A surface crowded with lysine and arginine poses a chemical problem: a binder has to meet flexible, positively charged groups that are already comfortable in water, while fitting against the helices beneath them. Here that surface belongs to a DUF4186 family protein from an unclassified Methylobacterium, and the binder is an antibody Fv.

Target sequence: MRHEKIREHYWSKPFDEKAAALVRKKGVDRVLSGISSRVASSIGKKANGFDGRQTKLEGNVIFYAQHATATCCRKCLSYWHDIPADRDLNPKESKYCEDLIVAYLRERLPSIESEKS

Starting Fv: VH: QVQLKESGPGLVAPSQSLSITCTVSGFSFTIYLDHWVRQPPGKGLEWLGVIFNTGTKKYNSALMSRVSISKDNSKSQVFLKMKSLQTDDTAMYYCARLEDNPEDLDEEKMYWGQGTSVTVSS VL: QAVVTQESALTTSPGETVTLTCRSSTGAIDDSYDVNWVQEKPDHLFTGLIGGDSYRQPGVPARFSGSLIGDKAALTITGAQTEDEAIYFCALERQSRLVFGGGTKLTVL

The predicted pose of the binder on its target:
Amino acid sequence: MRHEKIREHYWSKPFDEKAAALVRKKGVDRVLSGISSRVASSIGKKANGFDGRQTKLEGNVIFYAQHATATCCRKCLSYWHDIPADRDLNPKESKYCEDLIVAYLRERLPSIESEKS
Amino acid sequence: QVQLKESGPGLVAPSQSLSITCTVSGFSFTIYLDHWVRQPPGKGLEWLGVIFNTGTKKYNSALMSRVSISKDNSKSQVFLKMKSLQTDDTAMYYCARLEDNPEDLDEEKMYWGQGTSVTVSS
Amino acid sequence: QAVVTQESALTTSPGETVTLTCRSSTGAIDDSYDVNWVQEKPDHLFTGLIGGDSYRQPGVPARFSGSLIGDKAALTITGAQTEDEAIYFCALERQSRLVFGGGTKLTVL
Repeated sequence: MRHEKIREHYWSKPFDEKAAALVRKKGVDRVLSGISSRVASSIGKKANGFDGRQTKLEGNVIFYAQHATATCCRKCLSYWHDIPADRDLNPKESKYCEDLIVAYLRERLPSIESEKS
Repeated sequence: QVQLKESGPGLVAPSQSLSITCTVSGFSFTIYLDHWVRQPPGKGLEWLGVIFNTGTKKYNSALMSRVSISKDNSKSQVFLKMKSLQTDDTAMYYCARLEDNPEDLDEEKMYWGQGTSVTVSS
Repeated sequence: QAVVTQESALTTSPGETVTLTCRSSTGAIDDSYDVNWVQEKPDHLFTGLIGGDSYRQPGVPARFSGSLIGDKAALTITGAQTEDEAIYFCALERQSRLVFGGGTKLTVL
């Protein structure tokens, strides 16, 4: 079940150097500490005219996670996760998005850290 | 905008415990960490530890048996506790908040409290 | 672990450019670190100046800049002013742990 990955290519896409360097200097705990804030700021509120523009493609591993799990915008949440775009996320939906991002990062981040060890 | 204020006991007897409260105010809705730092008289800064917004903690390895950091998010407070104080624990104690910009993690901001003086003396 | 070394004191004059340096005993300061610069004024007034090597905090005068130069981190004050007389600490940050330098006392005559 957890082997079915939305947007398969994002699960194998190499991280750009800025994203990789930030993990090396910030550490995994610092990256994970930003997930709740990122979900709230990028996809927490109902869709508006900027939906689809709030998540860059690179520079931060959380952005890779959001694209890979289709938590990058409200259109993606609606299409892939059946979460309506015309209202704010509720706490269960926010937690659902956060858990997807955490799952991606826990799978991918050991590979970045092992490169430095 | 972010403001930090430490509140502590001032004077502590040797072998007793220290408790300091850091109260944080202002607009801080980003990724943040709360550090504890001390400065003994006439000396430099010594890092004691950190607590993340998630509750994760890291400590100075030399002090970790004596140091505990906790927080109460409902009151916007961070706590430092140290046990088994000795006279060389006399210092100014500071809390400092480090904030990341979630859109660019290289954009770090650090805000410092005014510090609180702790003297360990019989 | 790492010992972070700064000049103990520097003297400059108003209008001059001065550069403070920060060096690690474990080698070059590379992309595994974030460098923070903090100003201390009397009485124990600490202000963050630079974070993430080169990011100037809002409200910090534009004359302050941070950079990596060779193996070291640097804080440059372009056109120093008398109010810049203070103690400047660098802090090396790695995985949210901090190591402070000894501080540089800057005198502006």

All structures are models, and their effects on binding are computed rather than measured. Antibody residues carry H: or L: for the heavy or light chain and are numbered sequentially along each; target residues have no prefix. Each trial alters the parent sequence, meaning the best design so far.

Q: L:Ser32 only grazes Arg24 and Lys25. What does L:Ser32Gly do?

A: Predicted affinity is about the same, so the parent sequence stays. Glycine grazes the same residues, suggesting that the serine hydroxyl contributes little.

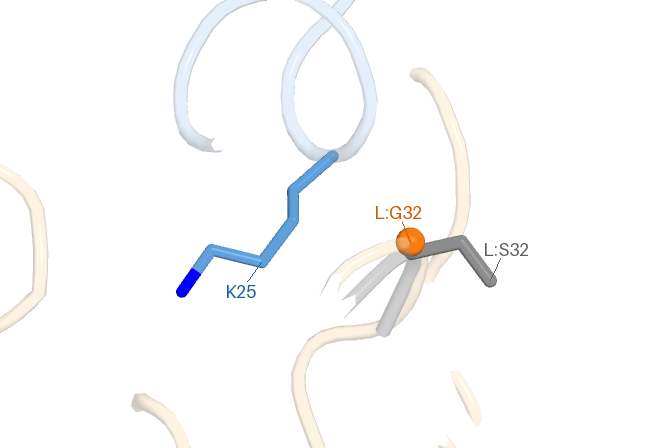
L:Ser32Gly near Lys25, with the old side chain in gray, the new in orange and the target in blue. In every panel, a dashed line is a polar contact in that particular model; some don't hold up in repeat predictions, and the text doesn't count them.

Q: H:Ile31 rests against Gly34, and H:Glu103 forms a salt bridge with Arg38. What follows from H:Ile31Asn/H:Glu103Asp?

A: The predicted effect is positive, and both replacements carry forward. H:Asn31 keeps the Gly34 contact and hydrogen-bonds to Ser33 and, through its own backbone, to Ser37. The shorter H:Asp103 still reaches Arg38. An amide plausibly suits this serine-lined stretch better than a hydrocarbon does, though neither replacement is tested alone.

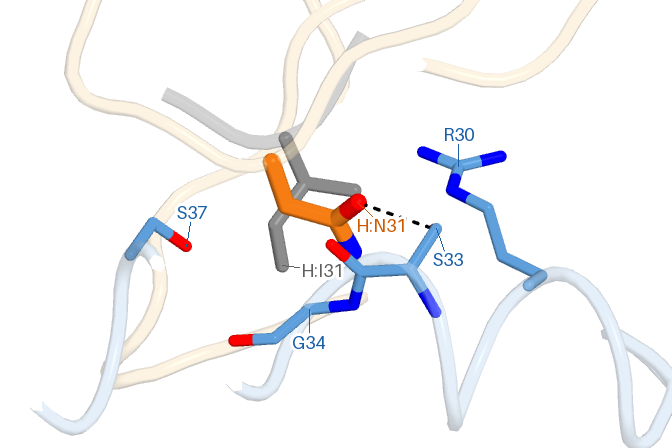
H:Ile31Asn with Arg30, Ser33, Gly34 and Ser37.

Q: H:Thr54 lies against Ser33. How does H:Thr54Asn fare?

A: The predicted effect is neutral, and threonine stays. Asparagine also touches Ser33. Salt bridges to Lys18 and Lys26 appear elsewhere while H:Asn31 loses its hydrogen bond to Ser33, so gains and losses may cancel.

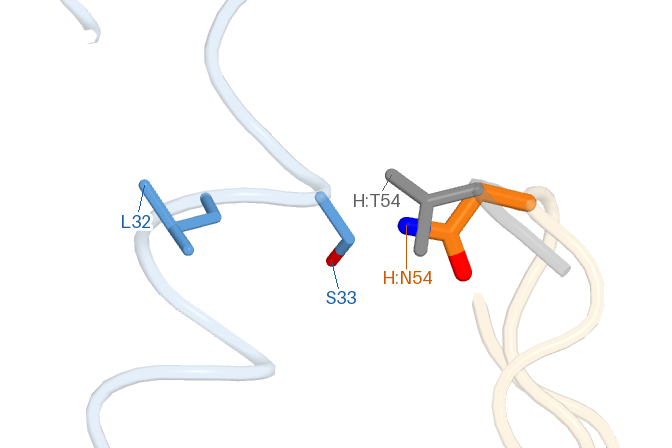
H:Thr54Asn beside Leu32 and Ser33.

Q: H:Leu105, in CDR-H3, touches Leu22, and its backbone hydrogen-bonds to Lys26. What happens with H:Leu105Phe?

A: Predicted affinity increases, and phenylalanine joins the parent sequence. The backbone bond persists, and the ring contacts Leu22, Lys26, Arg30, Val31 and Ile62. Aliphatic residues and the carbon stems of lysine and arginine form a nonpolar patch here, which the larger side chain probably covers more fully.

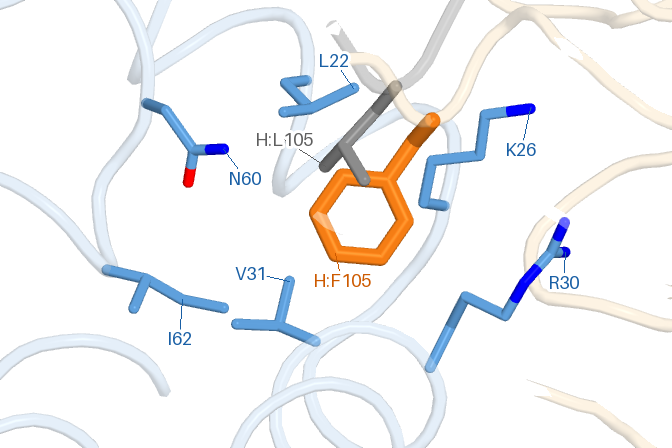
H:Leu105Phe among Leu22, Lys26, Arg30, Val31 and Ile62.

Q: H:Phe52, in CDR-H2, lies across Asp29, Arg30 and Ser33. What about H:Phe52Tyr?

A: Little changes in predicted affinity, and phenylalanine is retained. Tyrosine contacts Asp29 and Arg30 but not Ser33, and its hydroxyl seems to add nothing useful.

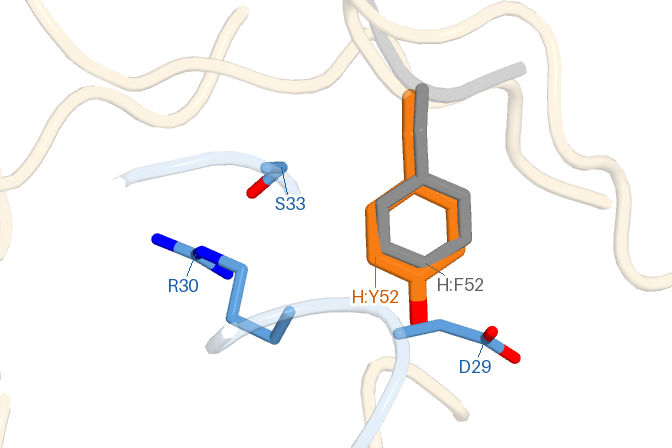
H:Phe52Tyr with Asp29, Arg30 and Ser33.

Q: L:Arg94 skims Arg24 and Lys25. What does the charge reversal L:Arg94Asp do?

A: Predicted affinity holds level, leaving the parent sequence as it is. Aspartate forms a salt bridge with Lys116, near the end of the target chain, where a charge pair may be too exposed to matter.

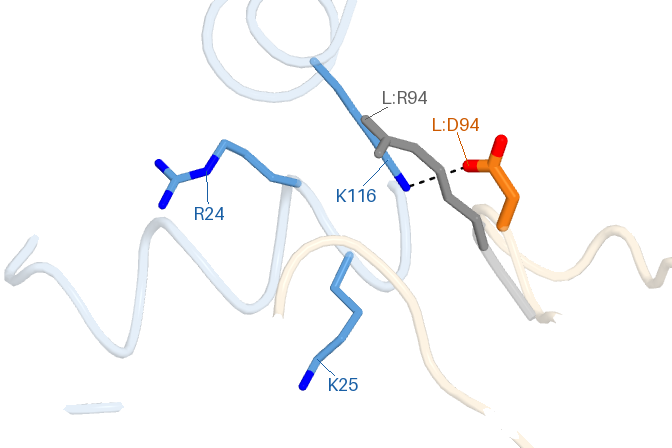
L:Arg94Asp with Arg24, Lys25 and Lys116.

Q: H:Phe29 touches Ala40, while H:Asp106 pairs with Lys25 and Lys26. How does H:Phe29Ser/H:Asp106Tyr compare?

A: The predicted effect is negative, and neither is kept. H:Ser29 has no stable target contact, and nearby H:Asn31 lets go of Ser33 and Gly34. H:Tyr106 lies against Lys18 and Lys25 and hydrogen-bonds to the Lys18 backbone, but cannot form salt bridges. The lost charge, a disturbed CDR-H1 loop or both could be responsible.

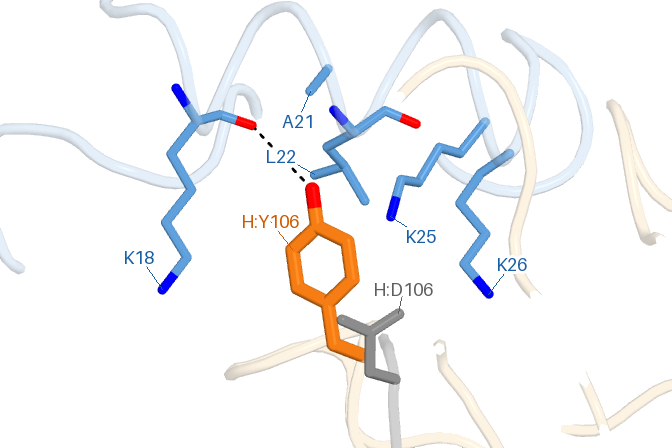
H:Asp106Tyr with Lys18, Ala21, Leu22, Lys25 and Lys26.

Q: H:Phe105 covers the nonpolar patch, and L:Tyr33 just brushes Lys25. What comes of H:Phe105Leu/L:Tyr33Thr?

A: Predicted affinity decreases, so the parent sequence stands. L:Thr33 remains marginal, while H:Leu105 holds Leu22 and Lys26 but gives up Arg30, Val31 and Ile62. The earlier single replacement at H:105 makes the missing ring the likelier cause.

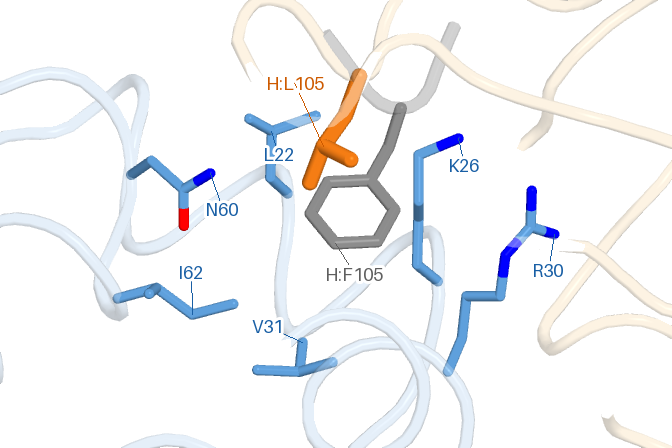
H:Phe105Leu among Leu22, Lys26, Arg30, Val31 and Ile62.

Q: H:Phe52 still spans Asp29, Arg30 and Ser33. What does H:Phe52Leu do?

A: The predicted effect is roughly neutral, and leucine is not adopted. It retains only the Asp29 contact, while H:Thr30 gains a hydrogen bond to Ser37 and L:Asp30 gains one to Ser117. These may compensate; either way, a ring appears optional here.

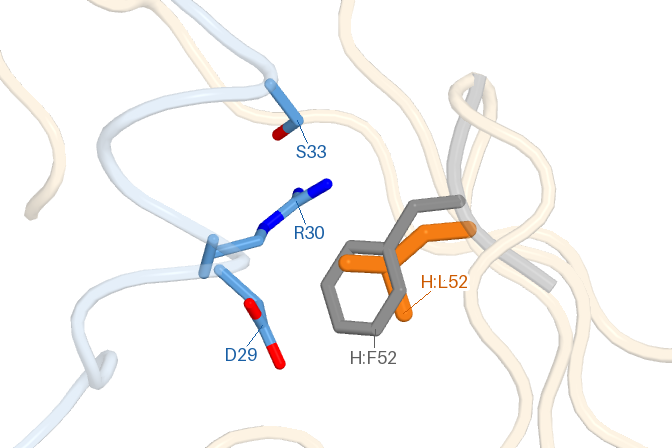
H:Phe52Leu beside Asp29, Arg30 and Ser33.

Q: H:Phe105 contacts Leu22, Lys26, Arg30, Val31 and Ile62. How does H:Phe105Trp fare?

A: Predicted affinity is essentially unchanged, and phenylalanine stays. Tryptophan covers much of the same patch and hydrogen-bonds to Asn60, but loses Ile62 and the backbone bond to Lys26. It looks like an even trade.

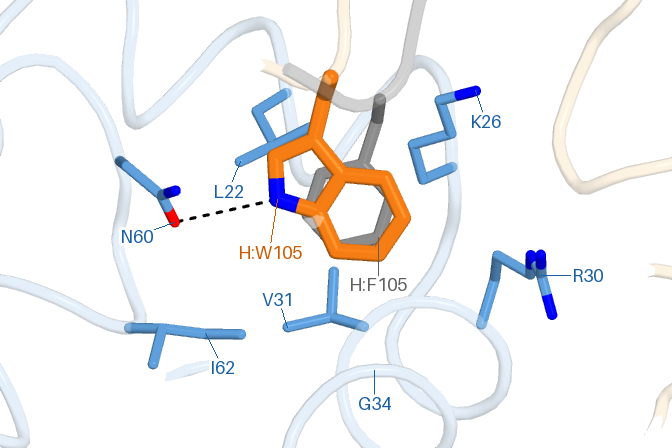
H:Phe105Trp with Leu22, Lys26, Val31, Asn60 and Ile62.

Q: H:Asp100 forms a salt bridge with Arg30, and L:Ser96 hardly reaches Lys26 and Arg30. What follows from H:Asp100Glu/L:Ser96Thr?

A: Predicted affinity increases, and both enter the parent sequence. H:Glu100 keeps the salt bridge, while L:Thr96 hydrogen-bonds to Arg30 and the Lys26 backbone. Threonine's branching may hold its hydroxyl in place, although the longer acid could also contribute.

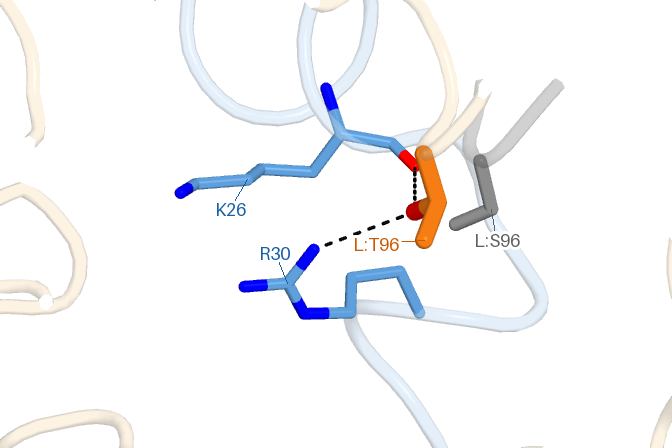
L:Ser96Thr with Lys26 and Arg30.

Q: H:Thr56 touches Asp29, and H:Phe105 now sits against Leu22, Gly34 and Ile62. What about H:Thr56Lys/H:Phe105Trp?

A: Together they have a negative predicted effect and are dropped. H:Lys56 touches Asp29 without forming a salt bridge; H:Trp105 contacts Lys26, Arg30, Val31, Gly34 and Ile62 but leaves Leu22. Tryptophan was neutral before, so suspicion falls on adding lysine near a positive surface. The parent sequence has since changed, however, and the contacts do not settle the cause.

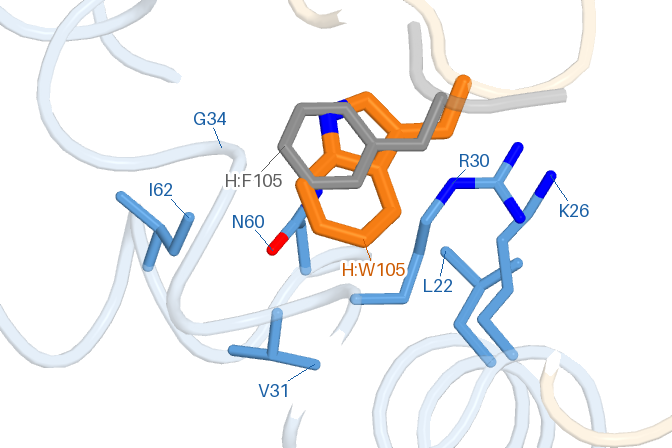
H:Phe105Trp among Leu22, Lys26, Arg30, Val31, Gly34 and Ile62.

Q: H:Asn31 hydrogen-bonds to Ser33 and Ser37 and touches Gly34; L:Ser32 grazes Arg24 and Lys25. What does H:Asn31Gly/L:Ser32Arg do?

A: Predicted affinity decreases, and the pair is set aside. H:Gly31 only skims Ser37, while L:Arg32 lies against Lys116. Losing the amide's hydrogen bonds is a plausible cost, as is bringing like charges together.

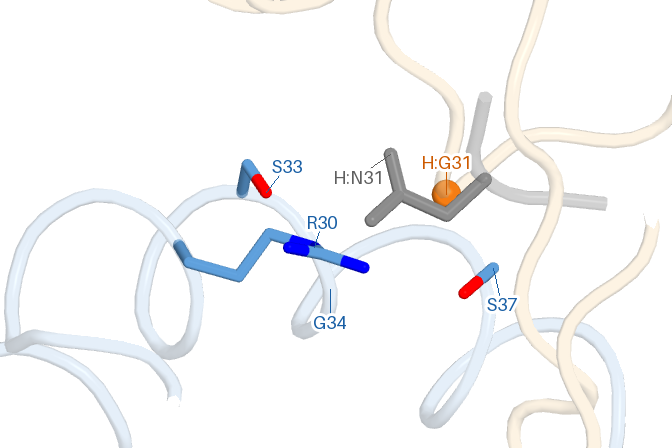
H:Asn31Gly with Arg30, Ser33, Gly34 and Ser37.

Q: H:Thr30 brushes Ser37, and H:Phe52 rests on Asp29 and Arg30. How does H:Thr30Ser/H:Phe52Thr compare?

A: The predicted effect is strongly negative, and neither carries forward. H:Ser30 hydrogen-bonds to Ser37, but H:Thr52 leaves Asp29 and scarcely meets Arg30. H:Phe105 and L:Thr96 also lose their hydrogen bonds with Lys26. Since tyrosine and leucine were tolerated at H:52, threonine may be too small or polar, though its effect is not isolated.

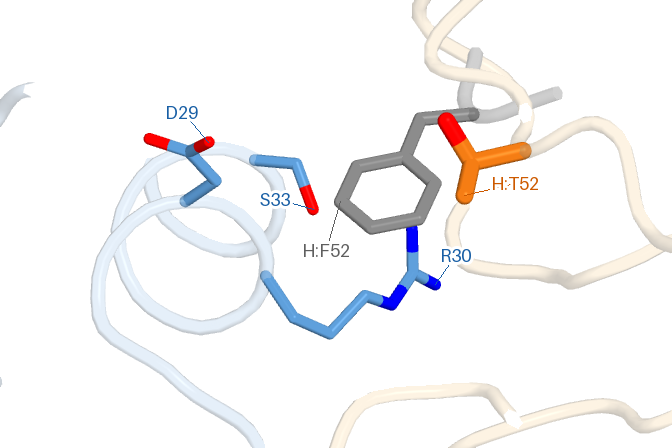
H:Phe52Thr with Asp29, Arg30 and Ser33.

The best design combines H:Ile31Asn/H:Asp100Glu/H:Glu103Asp/H:Leu105Phe/L:Ser96Thr. Its interface is modelled with confidence, and its predicted affinity is far above that of the starting Fv.

Final Fv: VH: QVQLKESGPGLVAPSQSLSITCTVSGFSFTNYLDHWVRQPPGKGLEWLGVIFNTGTKKYNSALMSRVSISKDNSKSQVFLKMKSLQTDDTAMYYCARLEENPDDFDEEKMYWGQGTSVTVSS VL: QAVVTQESALTTSPGETVTLTCRSSTGAIDDSYDVNWVQEKPDHLFTGLIGGDSYRQPGVPARFSGSLIGDKAALTITGAQTEDEAIYFCALERQTRLVFGGGTKLTVL

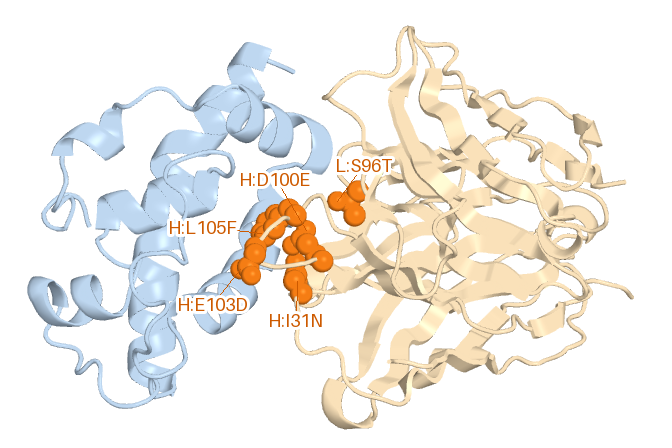
The final complex, with the target in pale blue, the binder in pale orange and side chains that differ from the start as orange spheres.

The predictions favor an aromatic ring surrounded by acids. The clearest evidence is at H:105, where phenylalanine suits the patch around Leu22 and Ile62 better than leucine, and tryptophan adds nothing. In the final model, H:Glu100, H:Glu108 and L:Glu93 pair with Arg30, H:Asp103 with Arg38, H:Asp106 with Lys25, L:Asp34 with Lys25 and Lys26, and L:Asp31 with Arg24.

On the less direct evidence of paired replacements, the predictions also favor an amide at H:31 facing Ser33, threonine at L:96 facing Lys26 and Arg30, and a bulky, largely nonpolar residue at H:52. They disfavor designs that cut H:31 or H:52 down to a small residue, remove H:Asp106 together with H:Phe29, or add positive charge at H:56 or L:32. Extra acid is not automatically useful, though: at the peripheral L:94, a new salt bridge brings no predicted gain.